The target was a MarR-family DNA-binding transcriptional regulator from Agromyces.

Target sequence: MSSAEEPLLEADDWTFFDGFVGMHFELARELDRRLQDDVGISQPDYGVLLTLFRTPERRLRPGALGEMMGWEKSRVSHHLTRMASRGLIERIECDTDGRGSLIVMTRLGRLAFLRATREHGRDIRTLFLDVLEPDERRAIADASARVRARIRELREAAAG

Starting nanobody, numbered sequentially along the chain: QVQLVESGGGLVQAGGSLRLSCTASGRTLGDYTVAWFRQAPGKERDRVSAIKWSNGKTWYHDSVKGRFTISRDNAKNTVYLQMNSLKPEDTAVYYCAAYQPGGGPFGFASLYWGQGTQVTVSS

Predicted structure:
Amino acid sequence: MSSAEEPLLEADDWTFFDGFVGMHFELARELDRRLQDDVGISQPDYGVLLTLFRTPERRLRPGALGEMMGWEKSRVSHHLTRMASRGLIERIECDTDGRGSLIVMTRLGRLAFLRATREHGRDIRTLFLDVLEPDERRAIADASARVRARIRELREAAAG
Amino acid sequence: QVQLVESGGGLVQAGGSLRLSCTASGRTLGDYTVAWFRQAPGKERDRVSAIKWSNGKTWYHDSVKGRFTISRDNAKNTVYLQMNSLKPEDTAVYYCAAYQPGGGPFGFASLYWGQGTQVTVSS
Repeated sequence: MSSAEEPLLEADDWTFFDGFVGMHFELARELDRRLQDDVGISQPDYGVLLTLFRTPERRLRPGALGEMMGWEKSRVSHHLTRMASRGLIERIECDTDGRGSLIVMTRLGRLAFLRATREHGRDIRTLFLDVLEPDERRAIADASARVRARIRELREAAAG
Repeated sequence: QVQLVESGGGLVQAGGSLRLSCTASGRTLGDYTVAWFRQAPGKERDRVSAIKWSNGKTWYHDSVKGRFTISRDNAKNTVYLQMNSLKPEDTAVYYCAAYQPGGGPFGFASLYWGQGTQVTVSS
């Protein structure tokens, strides 16, 4: 009969999980470091530029941009001010009401964005894809899809 | 990867009502926020209302509070915007957007836009 003290996870389960999570964090940190070294921007900088690029008019109010990034107001204001001082974005006056501002990508910001997009692809290949065999890539892709689908399914059920 | 289709726009008298729909396809919305933006002629896209898919939490711009209600239908993968007490100032193209803030391990946000649906409020 099982006891109340029997572990939910075995030692090998913990070892596998720790290895996977550790790999994820190390990869994320190295990709961010390389982006900074190669392009001079952080992942949050890149996220702002990408969000602007994905918007048809290439411009957004600071509030909308912050919402899309998941940032609180103070973080939005601070981060956008720092990006503007580095020449990556600028605030322009909203034509229609004259009281608000819009965030747009500068020419330098667009060049940084395009270079960052290229460098990320190269780094993902070097650090992650090239160390995996084709069958490992398939296995990871399939497993990742199942885990993500399970998480989304459970969250949707809890919200419904 | 996510496609958004808006519907329900049209011409309505001031004081009237309309219900907009935004149906998502391609994947479940999970931790996405679905928002309605609007763009009047010669103006910028402004956020009108939003709902977080996972927990149903809502947000409204002050100009529409008490008149507009955002909701979701999980079974239909659809977000609704019920617009009551419409004013000529509400005339705009209404766009649906879906985004997952900070959703990627590298700080990337997913962001998708629909094609829009016209709402015209006559005086």

All structures were predicted, and every outcome came from comparing computed interfaces rather than from measurement.

## Design 1

Arg27 in the binder's CDR1 was mutated to Glu, and the design scored above the starting nanobody. Neither side chain made a lasting contact with the target. Elsewhere, binder Phe106 left target Gln43 and settled against target Leu27, but the contacts did not explain why the charge reversal helped. This design became the reference, carrying Glu27 forward.

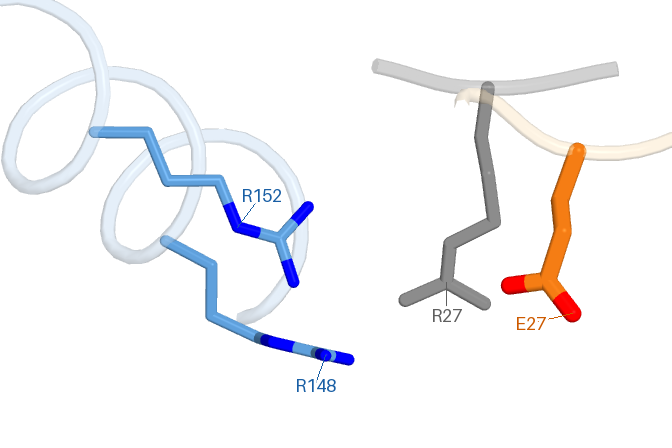
Arg27 to Glu, with the old side chain in gray, the new one in orange, and target Arg148 and Arg152 in blue. Here and below, any dashes link polar atoms that lie close in one sampled model; the description keeps to bonds found in a majority of the models.

## Design 2

Two CDR3 mutations, Gly107 to Ser and Leu111 to Arg, together ranked far lower than the reference. Gly107 had grazed target Gln43 and Gly47, while Leu111 had rested against target Thr51, Arg54 and Met68. The variant could not be placed reliably on the target. Crowding at position 107 and repulsion between Arg111 and target Arg54 were both possible causes.

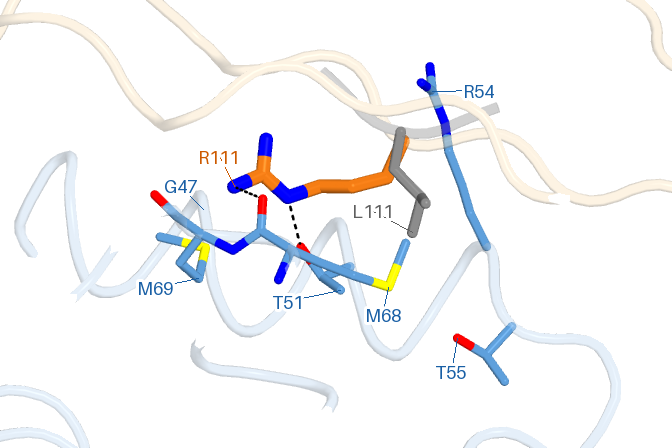
Leu111 to Arg, with target residues including Thr51, Arg54 and Met68.

## Design 3

With Pro105 to Gly and Ala109 to Tyr in CDR3, the design scored below the reference. Pro105 had lain against target His24 and Ala28, whereas glycine made a backbone hydrogen bond to target Gln43. Tyr109 simply kept alanine's backbone hydrogen bond to target Arg54. Lost proline packing, a looser loop or the bulk of tyrosine could each have been responsible.

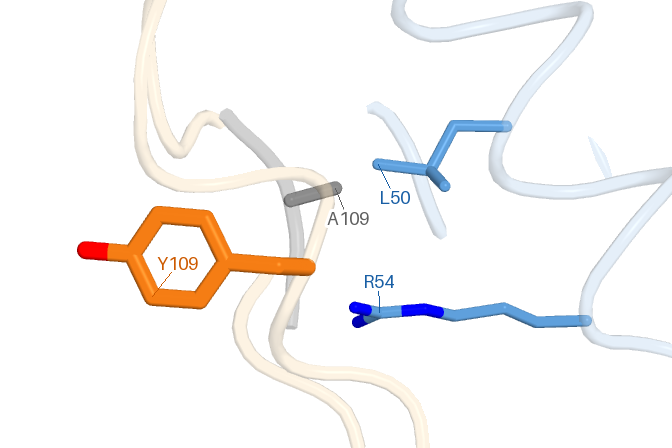
Ala109 to Tyr beside target Leu50 and Arg54, with the old binder laid onto the new pose.

## Design 4

Mutating Phe108 to Tyr in CDR3 left the design about level with the reference. The ring still met target Tyr46, Leu50 and His120, now also reached Gln43 and Gly47, and formed a hydrogen bond to His120. That bond may only have repaid the cost of removing the hydroxyl from water. The reference kept Phe108.

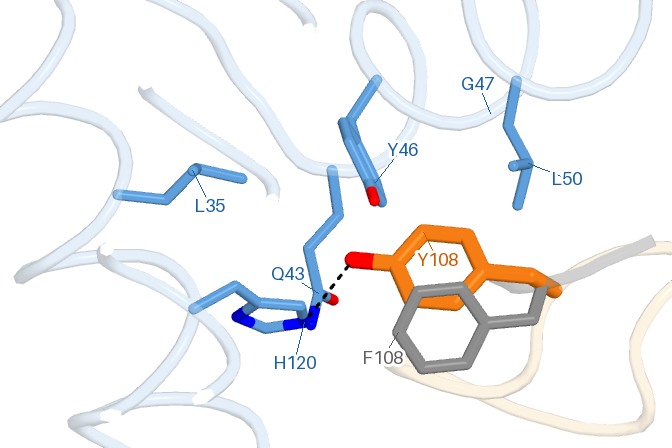
Phe108 to Tyr among target Leu35, Gln43, Tyr46, Gly47, Leu50 and His120.

## Design 5

Tyr99 to Met and Ser110 to Asp, both in CDR3, put the design far below the reference. Tyr99 had leaned on target Glu67 and Met68, and Ser110 had only brushed target Arg54. No dependable model of the new complex emerged. Losing the aromatic ring was a plausible cause, but the added negative charge could not be excluded.

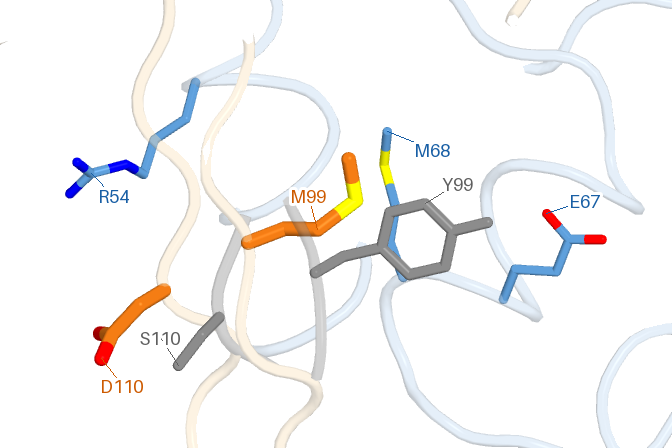
Tyr99 to Met and Ser110 to Asp, with target Arg54, Glu67 and Met68.

## Design 6

The pairing of Pro105 to Gly with Leu111 to Arg ranked lower than the reference. Arg111 kept leucine's partners, added target Leu50, and hydrogen-bonded to target Thr51 and the Met68 backbone. However, Gly105 gave up target His24 and Ala28, binder Pro101 lost target Met69 and Gly70, and binder Phe106 lost target Leu27. The new polar contacts apparently did not make up for the packing lost along CDR3.

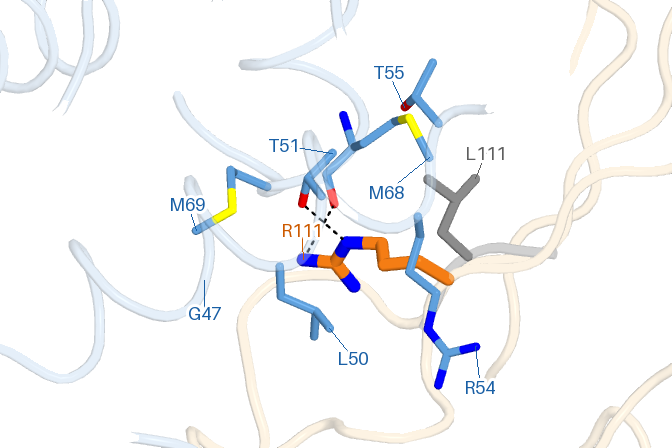
Leu111 to Arg, with target residues including Leu50, Thr51, Arg54 and Met68.

## Design 7

Gly30 to Tyr in CDR1 was combined with Tyr99 to Arg in CDR3, and the result scored far below the reference. Gly30 had only skimmed target Arg152, and the variant's position on the target was too uncertain to assign contacts. Although arginine might seem a natural partner for target Glu67, it may have replaced tyrosine's packing poorly. The large ring at position 30 could also have interfered.

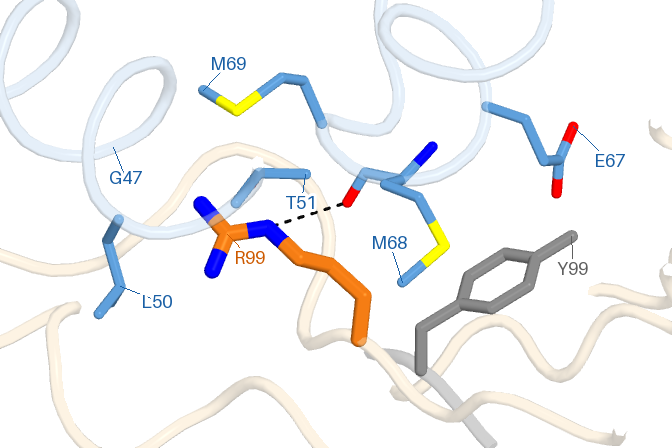
Tyr99 to Arg, with target residues including Glu67, Met68 and Met69.

## Design 8

A design carrying Phe108 to Tyr and Ala109 to Pro ranked higher than the reference. Tyr108 made the contacts seen in design 4, including the hydrogen bond to target His120. Pro109 preserved the backbone hydrogen bond to target Arg54 and added packing against target Met69, while binder Phe106 exchanged target Ala28 for Ile124.

Because Tyr108 alone had made little difference, the gain pointed to proline, by itself or with the tyrosine. Its ring offered a compact nonpolar surface and may have stiffened the loop. Both mutations passed into the new reference.

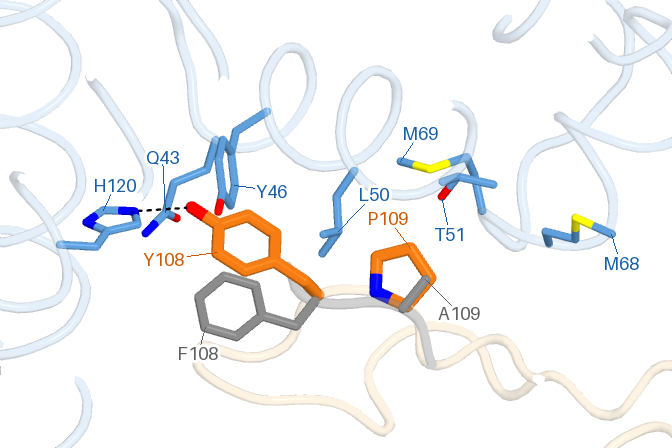
Phe108 to Tyr and Ala109 to Pro, with target residues including Tyr46, Met69 and His120.

## Design 9

Asn55 to Trp in CDR2, together with Leu111 to Gln in CDR3, scored below the reference. Asn55 had lightly touched target Ala159, and tryptophan found no stable partner. Gln111 stayed against target Arg54 and hydrogen-bonded to target Thr55 and the Thr51 backbone, but lost Met68. This suggested that nonpolar packing mattered more here than hydrogen bonds, although neither mutation was tested alone.

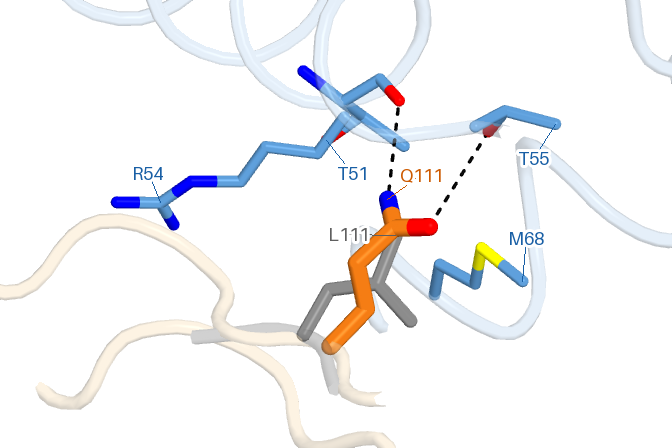
Leu111 to Gln beside target Thr51, Arg54, Thr55 and Met68.

## Design 10

Gly30 to Leu and Tyr99 to Trp lifted the design above the reference. Where glycine had scarcely reached the target, Leu30 lay along a target helix at Arg152, Arg155 and Glu156, probably using the nonpolar stems of those charged side chains. Trp99 retained the packing against target Glu67 and Met68 and added a hydrogen bond to the Glu67 backbone, presumably through its indole NH.

Binder Arg47 lost its salt bridge to target Glu67, a cost that the gains seemed to outweigh. The benefit could not be divided between the mutations, and both were kept in the new reference.

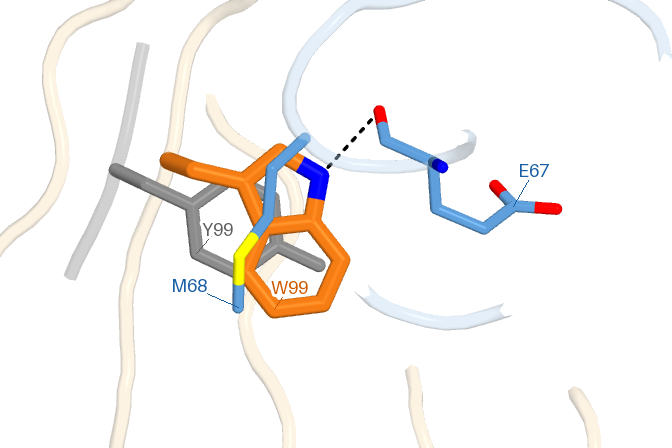
Tyr99 to Trp beside target Glu67 and Met68.

## Design 11

After Tyr108 to Phe and Pro109 to Tyr, the design ranked far lower than the reference. Position 108 lost all its steady contacts, including the hydrogen bond to target His120. Tyr109 met target Leu50 and hydrogen-bonded to Thr51, abandoning proline's contacts with target Arg54 and Met69. Since Phe108 had packed well in earlier designs, the pair of mutations probably displaced this stretch of the loop.

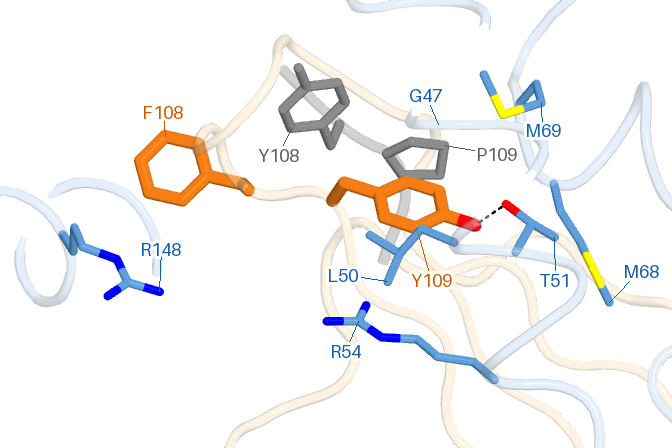
Tyr108 to Phe and Pro109 to Tyr, with target residues including Leu50, Thr51, Arg54 and Met69.

## Design 12

Asp31 to Ala in CDR1 and Phe106 to Met in CDR3 gave a design that scored below the reference. Alanine removed the salt bridge to target Arg155, and neighboring binder Leu30 lost target Arg155 and Glu156. Met106 kept target Ala28 and Leu31 but traded Leu27 and Ile124 for the more polar Gln43 and His120. Either the missing charge pair or the poorer hydrophobic fit could have explained the drop.

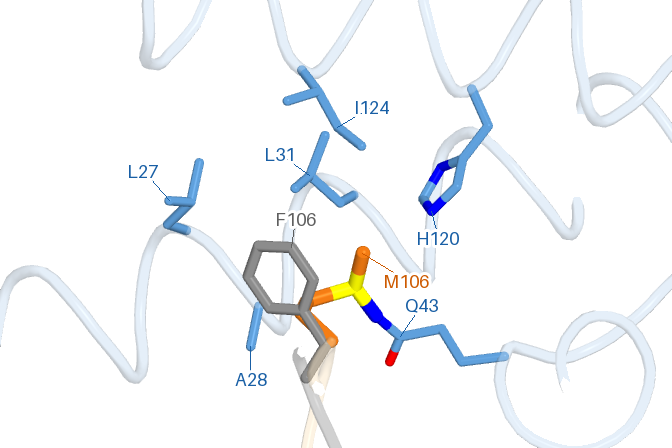
Phe106 to Met among target Leu27, Ala28, Leu31, Gln43, His120 and Ile124.

## Design 13

Mutating Tyr108 to Asn and Leu111 to Lys sent the design far below the reference. Tyr108 had fitted among target Gln43, Tyr46, Gly47 and His120, and Leu111 against target Arg54 and Met68. The variant had no trustworthy predicted arrangement. Asparagine was perhaps too small to replace the ring, and lysine may have been repelled by target Arg54.

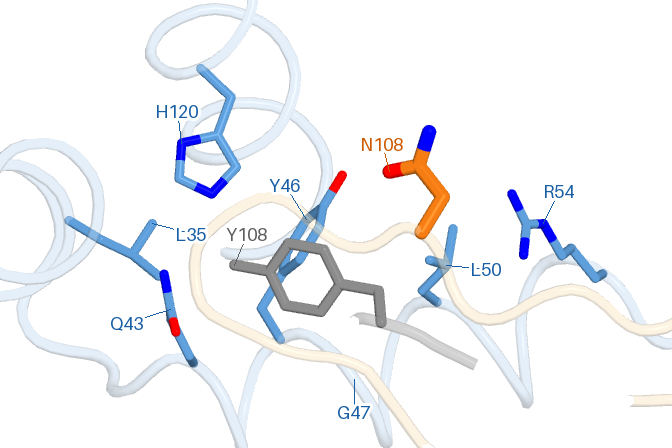
Tyr108 to Asn, with the variant laid onto the earlier design's pose near target Gln43, Tyr46, Gly47 and His120.

## Design 14

The combination of Asp31 to Pro and Trp99 to Val ranked far lower than the reference. Pro31 lost the salt bridge to target Arg155 and made no lasting contact in its place. Val99 still touched target Met68 but lost both the packing and the hydrogen bond with Glu67, probably because it was too short. Either site could have contributed.

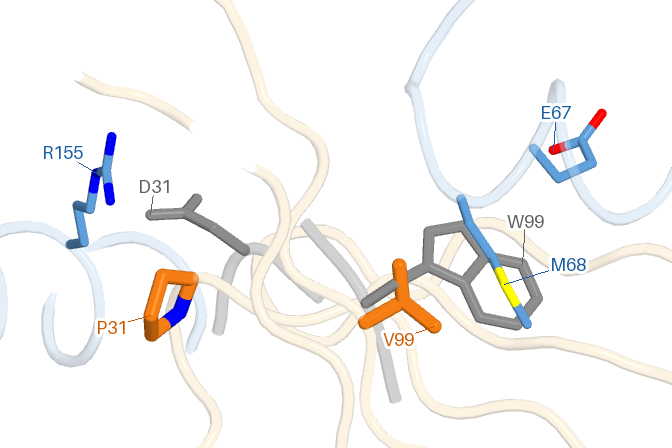
Asp31 to Pro and Trp99 to Val, with target Glu67, Met68 and Arg155.

## Design 15

The single mutation Trp99 to Glu scored far below the reference. Like valine, glutamate kept target Met68 but lost both interactions with target Glu67. This isolated position 99 as important to the predicted interface. Loss of the broad ring was a likely cause, perhaps compounded by repulsion between the two glutamates.

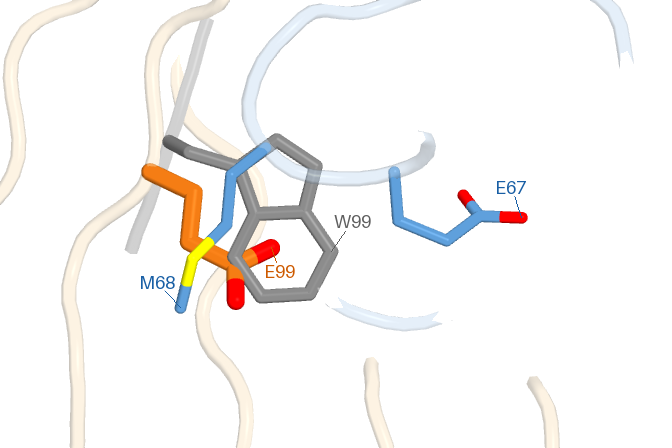
Trp99 to Glu beside target Glu67 and Met68.

## The resulting binder

Design 10 was the best overall and ranked far higher than the starting nanobody, with a confidently predicted interface. It carried Arg27 to Glu, Gly30 to Leu, Tyr99 to Trp, Phe108 to Tyr and Ala109 to Pro.

Final sequence: QVQLVESGGGLVQAGGSLRLSCTASGETLLDYTVAWFRQAPGKERDRVSAIKWSNGKTWYHDSVKGRFTISRDNAKNTVYLQMNSLKPEDTAVYYCAAWQPGGGPFGYPSLYWGQGTQVTVSS

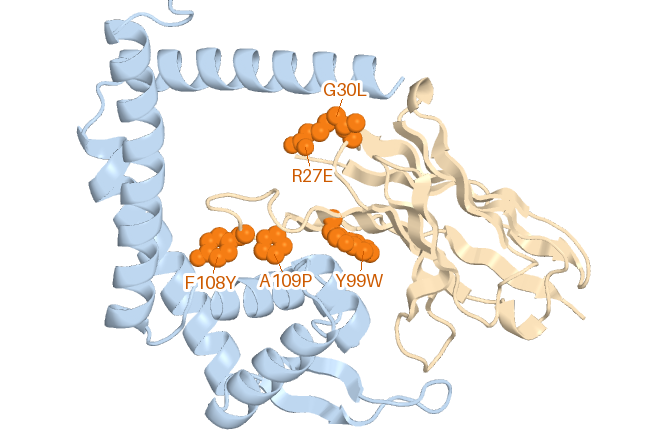
The final complex, with the target in pale blue, the binder in pale orange and the mutated side chains as orange spheres.

The predictions favored a largely aromatic and nonpolar CDR3. This meant a large ring at 99 against target Glu67 and Met68, phenylalanine at 106 against target Leu27, Leu31 and Ile124, and an aromatic ring at 108 by target Tyr46 and His120. Proline suited 109 beside target Met69, as leucine did 111 beside target Arg54 and Met68. In CDR1, the favored design set Leu30 and Asp31 against the target helix bearing Arg155, and Glu was preferred to Arg at 27. Framework Glu44 and Asp46 formed salt bridges with target Arg59 and Arg61 but were never varied.

The clearest change to avoid was a nonaromatic residue at 99. The predictions also disfavored designs with polar or charged residues at 111, glycine at 105, tyrosine at 109 or a replacement for Asp31, although each of these was tested only alongside another mutation.